# Substitutions in a minibinder against lumazine synthase

The target is bacterial 6,7-dimethyl-8-ribityllumazine synthase.

Target sequence: MYREINRTQVPQDIAKDFKIAVVYASWHPEIIDKLIEGAKSTAIEANVPEENLQYFQVAGSYEIPQMVECLARSQTYAAIVPLGCVVQGRTNHFDLICNMLSTSLDQIGRKHAVAVSFGIVTAKDMDQAISRADGTKGNKGQEAMNAALSLAVSMKSAQ

Starting binder sequence: SAFVLDFTNEGNDYFILRDLETGEEYILDFDTFLQLDAALMKAYERDDFENATVELTDMNGNIVTVQAENVYADGDDEYAAKLAE

Co-folded model of the target and the binder:
Amino acid sequence: MYREINRTQVPQDIAKDFKIAVVYASWHPEIIDKLIEGAKSTAIEANVPEENLQYFQVAGSYEIPQMVECLARSQTYAAIVPLGCVVQGRTNHFDLICNMLSTSLDQIGRKHAVAVSFGIVTAKDMDQAISRADGTKGNKGQEAMNAALSLAVSMKSAQ
Amino acid sequence: SAFVLDFTNEGNDYFILRDLETGEEYILDFDTFLQLDAALMKAYERDDFENATVELTDMNGNIVTVQAENVYADGDDEYAAKLAE
């Protein structure tokens, strides 16, 4: 029997004590700003105190795994929410790059037993990327924060 | 050389980079995988995939120099098309 997890229901008594790191890239600032706002509003609605949200800006998406690794190693955060945007270029290596990035973030979370979500928009063009952040097809930042909080609660319960 | 990156052992904290010309396999630990990931992503963001190289040391101490444009994922359709050239 399969039981679907409702990612919009986070026990608020538990989340009030979470410290959350939000790591975001500098590329595509209009998209990233929408992702940050989606993530922030999601955390606040789940009763995470605003002072418990710490933001870390990196120059490019290539620095996101390195920053997440540093933060995960510290064991300070219940969850880490990476936010970025990768748009398909002229090269045929888009799928490889996206796969390596996803693998790196997943492995960091597993290695350090810290909830790390995937708030990186991967899109074939800018219109698709914008639609993943502006509400027309949801907000990837909101989704990533909700996933991170849900996983962090589950990991705390399993300890 | 063209290289294939094999992800099947990520659950065991290692990755295999296979040289398609020689058959040589390089076993990468996670820190070395992160090095490769960062180098390839940086080259991708800067539109410099054709000129970017990275020098890696595998778990056995073997050194391999990889050009970003010549790395593929195992089972990638683009990899199959490249081999047909």

All structures and effects described here come from computational assessment of the interface, not from experiment.

## p.Lys42Ile/p.Glu45Trp/p.Glu69His

In the starting binder, Lys42 rests against target Tyr62, Glu45 hydrogen-bonds to target Ser61, and the binder's Glu69 backbone bonds to target His93. Replacing all three gives a much poorer predicted binder. No reliable pose emerges, though losing the Glu45 hydrogen bonds is a plausible cost.

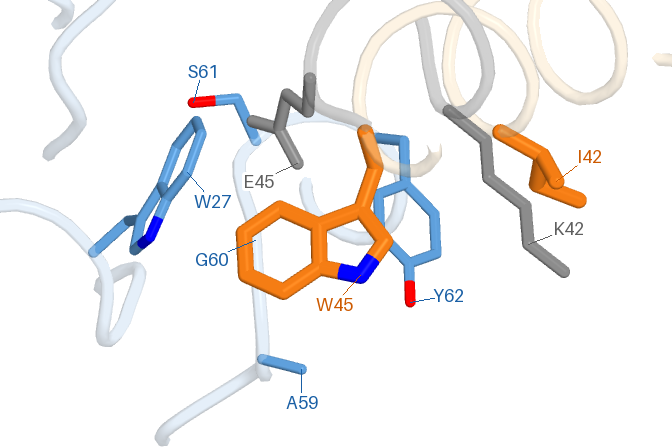
Substitutions p.Glu45Trp/p.Lys42Ile near target Trp27, Ser61 and Tyr62, with old side chains gray, new ones orange and target residues blue. These views use one predicted model apiece and draw its polar contacts as dashes; the discussion ignores those that don't recur across predictions.

## p.Phe7Ser/p.Leu36Phe/p.Leu40Tyr

Binder Phe7, Leu36 and Leu40 all touch target Met100. Exchanging them is expected to reduce affinity sharply, and the binder cannot be placed with confidence. Shrinking one side chain while enlarging two may spoil their shared fit around the methionine.

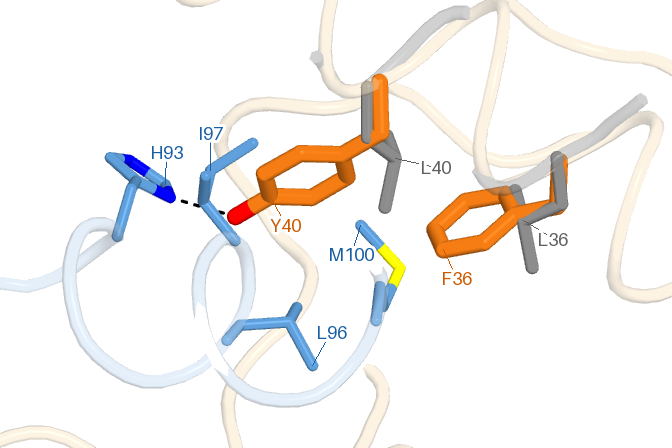
Substitutions p.Leu40Tyr/p.Leu36Phe beside target Leu96, Ile97 and Met100.

## p.Leu5Pro/p.Met41Pro/p.Tyr44Phe

Binder Leu5 touches target Met100, Met41 lies among target Ser61, Tyr62, Ile97 and Leu101, and Tyr44 hydrogen-bonds to the target Gly89 backbone. This design is a far poorer predicted binder, with an uncertain pose. Proline lacks a backbone amide hydrogen, so it probably disturbs the binder's first strand and first helix.

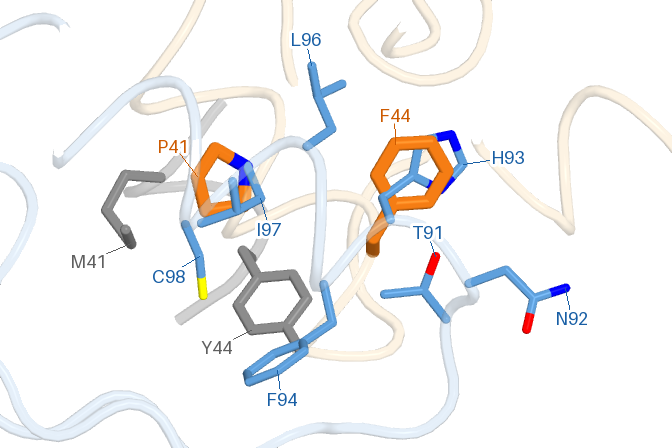
Substitutions p.Tyr44Phe/p.Met41Pro, overlaid on the earlier pose, near target His93, Phe94 and Ile97.

## p.Phe33Met/p.Asp47Gln

Binder Phe33 covers target Met100, Thr103 and Ser104, while Asp47 forms a salt bridge with target Arg90. Predicted affinity falls steeply when both are replaced. Without a dependable pose, the loss of the ring cannot be weighed against the loss of the charge.

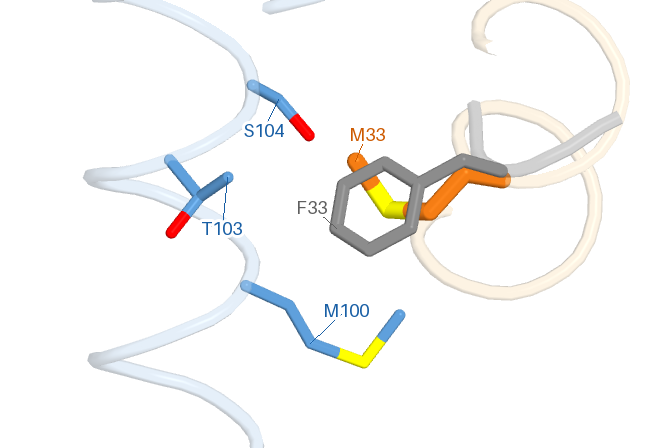
Substitution p.Phe33Met with target Met100, Thr103 and Ser104.

## p.Gly11Asp/p.Phe49Met

In the binder's loops, Gly11 grazes target Gln107 and Arg110, and Phe49 contacts target His93 and Ile97. The new design is a better predicted binder and becomes the current lead. Asp11 stays peripheral and Met49 keeps the His93 contact, while binder Phe7 gains target Leu96 and Tyr44 gains target His93. Flexible methionine may let neighbouring residues settle, but neither substitution is tested alone.

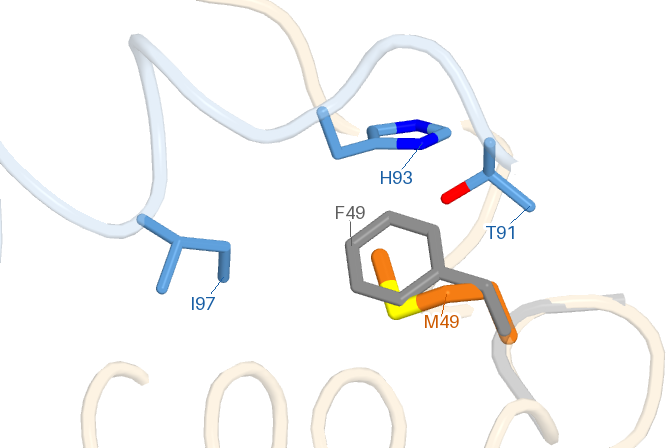
Substitution p.Phe49Met beside target Thr91, His93 and Ile97.

## p.Phe7Met/p.Glu45Tyr/p.Glu50Lys

Binder Phe7 spans target Leu96, Asn99, Met100 and Thr103, Glu45 bonds to target Ser61, and Glu50 pairs with target Arg90. These substitutions are expected to reduce affinity greatly. Met7 keeps only Asn99 and Met100, Tyr45 bonds instead to the target Cys85 backbone, and Lys50 makes no lasting contact. The new bond apparently cannot offset the lost packing and polar pairs.

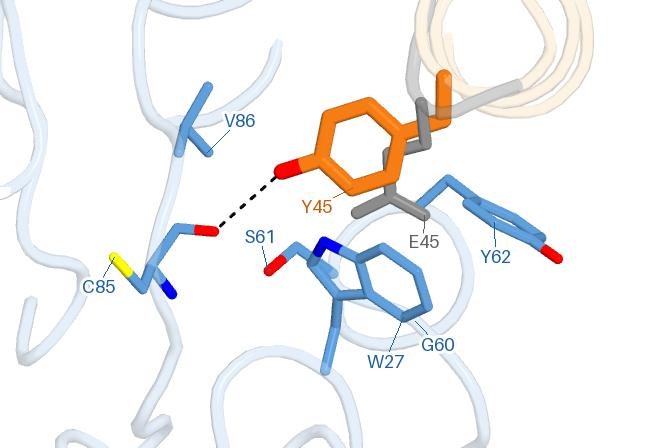
Substitution p.Glu45Tyr among target Ser61, Tyr62, Cys85 and Val86.

## p.Leu40Phe/p.Met49Ala

Binder Leu40 lies against target Met100 in the starting complex, and Met49 touches target His93 in the current lead. The result is a much poorer predicted binder with no trustworthy placement. Phenylalanine may crowd the helix interface, while alanine may be too short to reach the histidine.

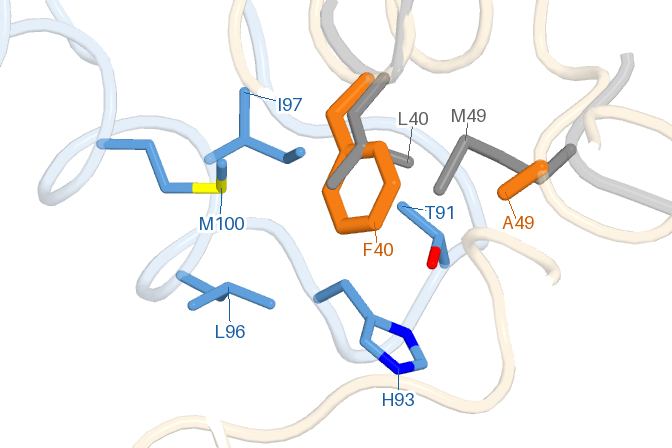
Substitutions p.Leu40Phe/p.Met49Ala near target His93, Ile97 and Met100.

## p.Asp37Leu/p.Met41Arg

On the binder's first helix, Asp37 touches target Met100 and hydrogen-bonds to target Ser104, while Met41 reaches target Ile97 and Leu101. A large drop in affinity is expected. Leu37 meets target Pro65, Met100 and Leu101, and Arg41 lies against target Ser61, Tyr62 and Val86. Placing a charge in this largely nonpolar site is a likely penalty.

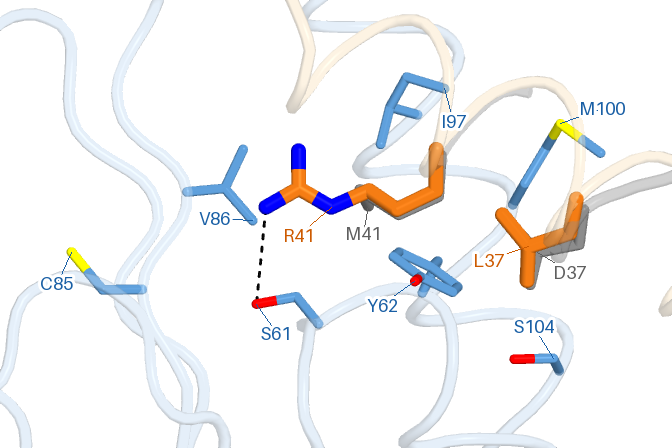
Substitutions p.Met41Arg/p.Asp37Leu with target Tyr62, Val86, Met100 and Ser104.

## p.Phe33Leu/p.Leu40Tyr/p.Arg46Gln

Binder Phe33 and Leu40 flank target Met100, whereas Arg46 only brushes target Tyr62. This combination is a far poorer predicted binder and has no settled pose. Every design with an aromatic residue at binder position 40 has fared badly, suggesting limited room, although each carries other substitutions.

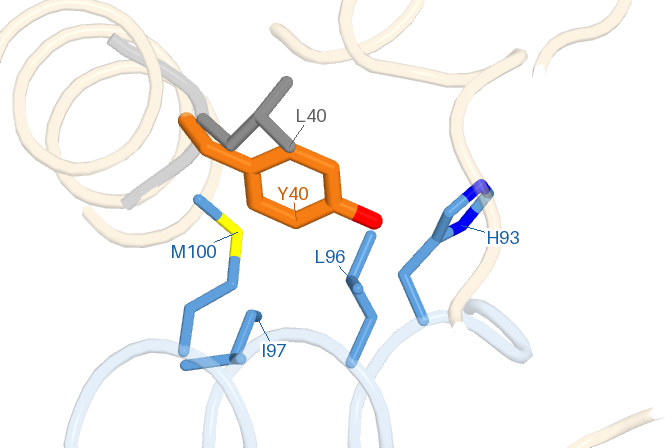
Substitution p.Leu40Tyr near target His93, Leu96, Ile97 and Met100.

## p.Phe7Met/p.Ala38Ile/p.Glu45Lys

Binder Phe7 lies along the target helix from Leu96 to Thr103, Ala38 skims target Tyr62 and Gln66, and Glu45 bonds to target Ser61. Together the substitutions are expected to reduce affinity markedly. Met7 loses Leu96 and Asn99, Ile38 contacts Gln66, and Lys45 touches only target Trp27. The lost Ser61 bonds and smaller coverage at position 7 probably both contribute.

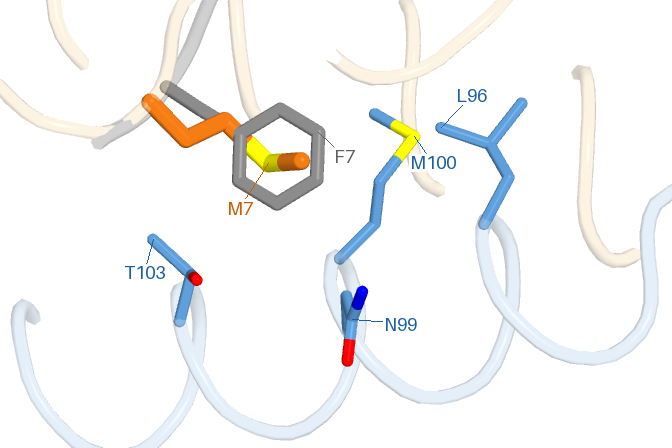
Substitution p.Phe7Met against target Leu96, Asn99, Met100 and Thr103.

## p.Phe15Asn/p.Tyr44Phe

Binder Phe15 hardly reaches target Thr103, while Tyr44 bonds to the target Gly89 backbone and contacts target His93, Phe94 and Ile97. The design is a poorer predicted binder. Asn15 gains a hydrogen bond to target Gln107, and Phe44 keeps the ring contacts but cannot bond to Gly89. The missing hydroxyl may matter, though contacts also shift elsewhere.

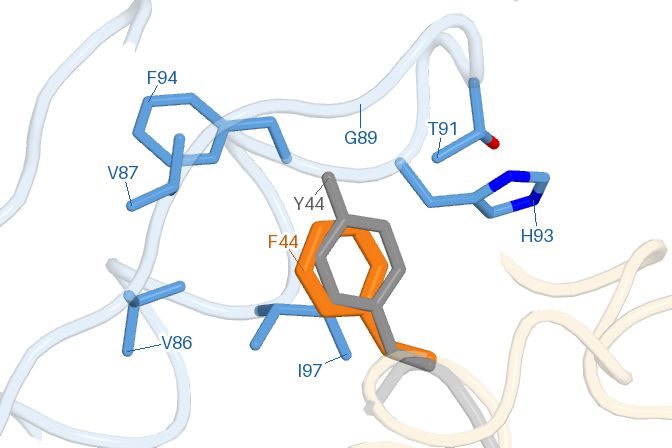
Substitution p.Tyr44Phe among target Gly89, His93, Phe94 and Ile97.

## p.Phe33Tyr/p.Asp37Trp/p.Val71Trp

Binder Phe33 and Asp37 both meet target Met100 and Ser104, and Val71 touches target Leu96. Enlarging all three yields a much poorer predicted binder. Yet Tyr33 bonds to the Met100 backbone, Trp37 reaches target Ser61, Tyr62, Pro65 and Leu101, and Trp71 adds Met100. These contacts do not explain the decline.

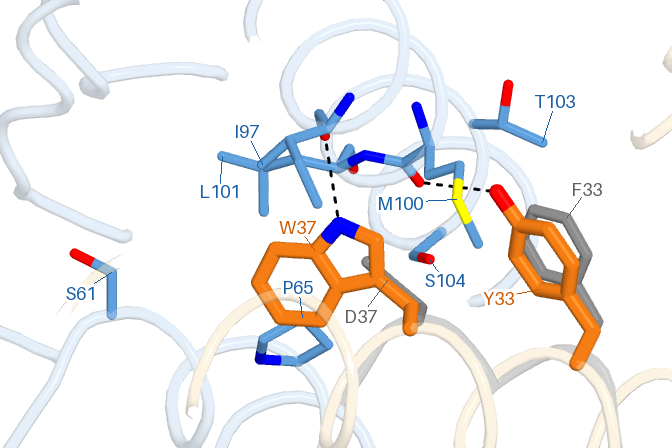
Substitutions p.Asp37Trp/p.Phe33Tyr with target Pro65, Ile97, Met100 and Ser104.

## p.Asn12Arg/p.Asp37Ser

Binder Asn12 grazes target Gln107 and Arg110, and Asp37 hydrogen-bonds to target Ser104. Predicted affinity is essentially unchanged, so the current lead stays. Arg12 remains marginal, while Ser37 touches target Met100 without bonding to Ser104, suggesting that this bond contributes little.

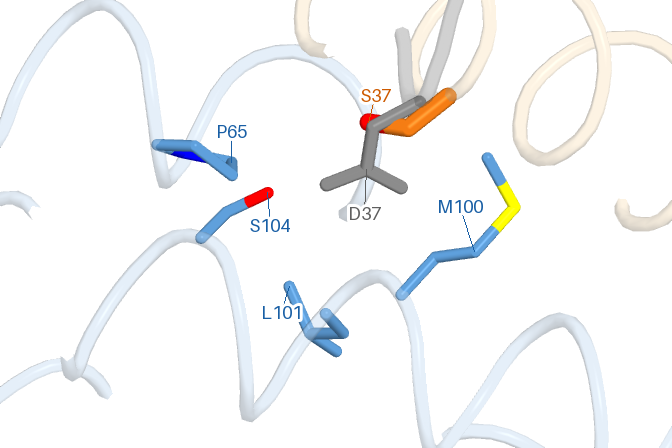
Substitution p.Asp37Ser beside target Met100 and Ser104.

## p.Asp11Thr/p.Asn12Lys/p.Asp37Trp

Binder Asp11 and Asn12 lie at the fringe of target Gln107 and Arg110, while Asp37 meets target Met100 and Ser104. This set is expected to enhance affinity and is carried forward. Trp37 contacts target Ser61, Tyr62, Pro65, Ile97, Met100 and Leu101, and hydrogen-bonds to the Ile97 backbone. The Thr11 and Lys12 backbones bond to Arg110 and Gln107, respectively. The broad indole plausibly helps by bridging two target helices, although its earlier showing alongside Tyr33 and Trp71 means that it does not guarantee a gain.

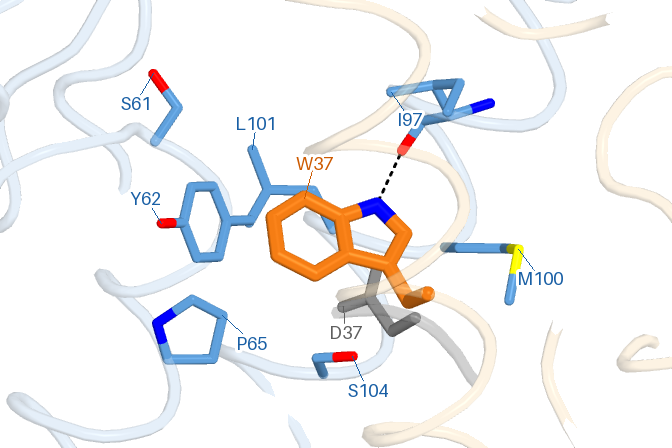
Substitution p.Asp37Trp among target Tyr62, Pro65, Ile97 and Leu101.

## p.Phe7Ile/p.Tyr72Phe

Binder Phe7 now contacts target Leu96, Asn99 and Met100, and Tyr72 brushes Leu96. The design is a comparable predicted binder and is not retained. Ile7 keeps only Asn99 and Phe72 stays peripheral, so the ring at position 7 seems dispensable in this background.

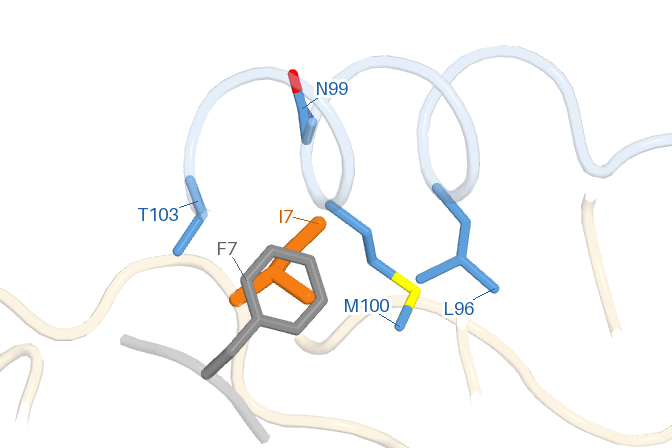
Substitution p.Phe7Ile near target Leu96, Asn99 and Met100.

## p.Glu10Ala/p.Thr11Asp

Binder Glu10 scarcely touches target Arg110, to which the Thr11 backbone bonds. Replacing both gives a better predicted binder, which becomes the current lead. Ala10 rests on target Gln107 and bonds to it through the backbone, while Lys12 loses its bond there and Asp11 makes only glancing contact. Removing Glu10 may also ease repulsion from target Asp106, its neighbour in the starting complex.

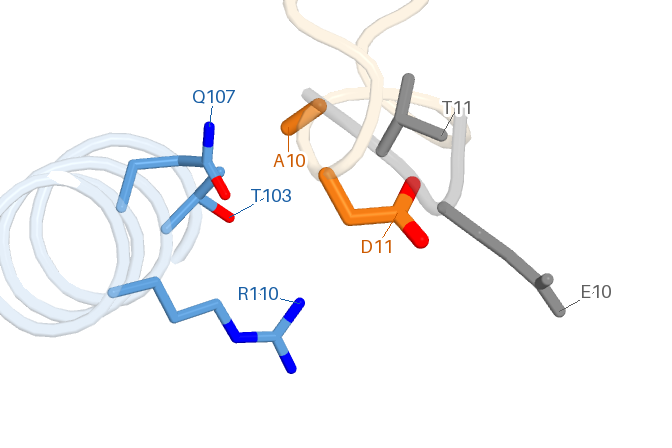
Substitutions p.Glu10Ala/p.Thr11Asp near target Gln107 and Arg110, with the old binder overlaid on the new pose.

## p.Phe30Asp/p.Leu40Arg/p.Met41Gln

Binder Phe30 contacts target Ser104, Gln107 and Ile108, Leu40 meets target Ile97 and Met100, and Met41 touches target Ser61, Tyr62 and Val86. The substitutions are expected to reduce affinity severely. No convincing pose remains, probably because charged and polar groups interrupt the helix's hydrophobic face.

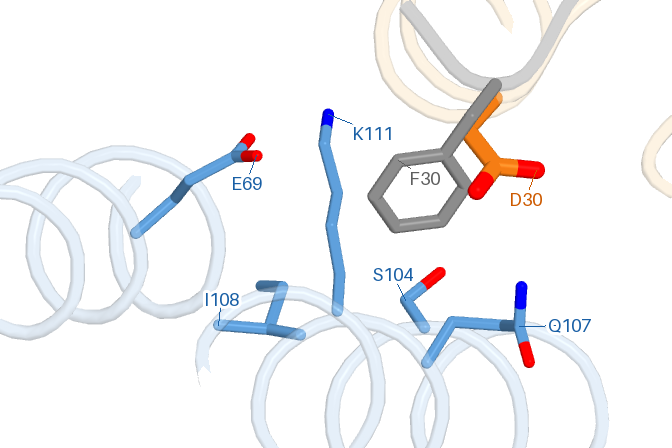
Substitution p.Phe30Asp, overlaid on the earlier pose, near target Ser104, Gln107 and Ile108.

## p.Ile27Leu/p.Trp37Ser

Binder Ile27 has no consistent target contact, whereas Trp37 spans two target helices. This design is a poorer predicted binder. Leu27 also stays off the interface, and Ser37 retains only target Met100, making loss of the indole the likelier cause.

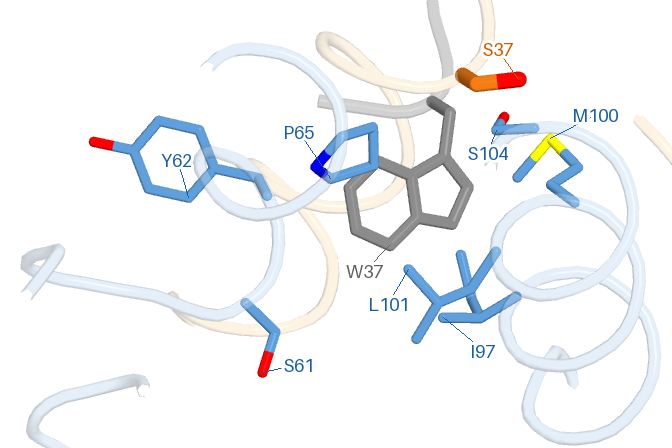
Substitution p.Trp37Ser with target Tyr62, Pro65, Ile97 and Met100.

## p.Glu10Ala/p.Gly11Asp/p.Asn12Lys/p.Asp37Trp/p.Phe49Met

The best design overall carries these five substitutions. It is a far better predicted binder than the starting design, with a confidently modelled interface.

Final sequence: SAFVLDFTNADKDYFILRDLETGEEYILDFDTFLQLWAALMKAYERDDMENATVELTDMNGNIVTVQAENVYADGDDEYAAKLAE

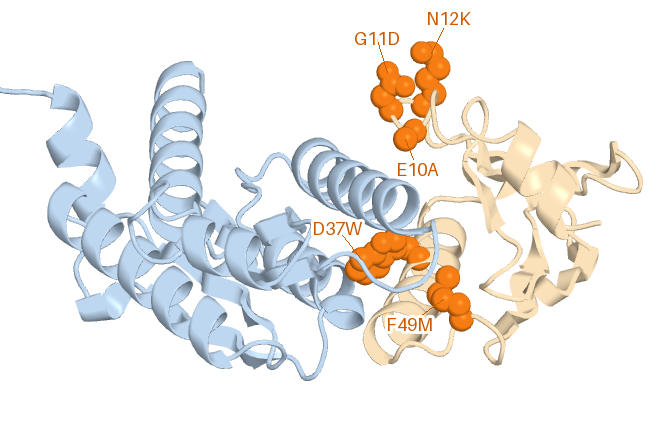
The final complex, with the target pale blue, the binder pale orange and side chains that differ from the start as orange spheres.

The predictions favor a hydrophobic binder helix along the target surface from Ile97 to Ile108, centred on Met100. Binder Phe30, Phe33, Leu36, Leu40 and Met41 form this face, and tryptophan at position 37 extends it to target Tyr62 and Pro65 while bonding to the Ile97 backbone.

Around this core they favor polar partners: binder Tyr44 for the target Gly89 backbone, Glu45 for target Ser61 and Trp27, and acidic residues at 47 and 50 for target Arg90. In the loops, the preferred design places a flexible Met49 against target His93 and a small Ala10 against target Gln107.

The predictions disfavor prolines in the binder's first strand and helix, aromatic residues at 40, charges at 30, 40 or 41, and replacement of Phe33, Tyr44 or Glu45. Because every design changes several residues together, each of these preferences remains an inference.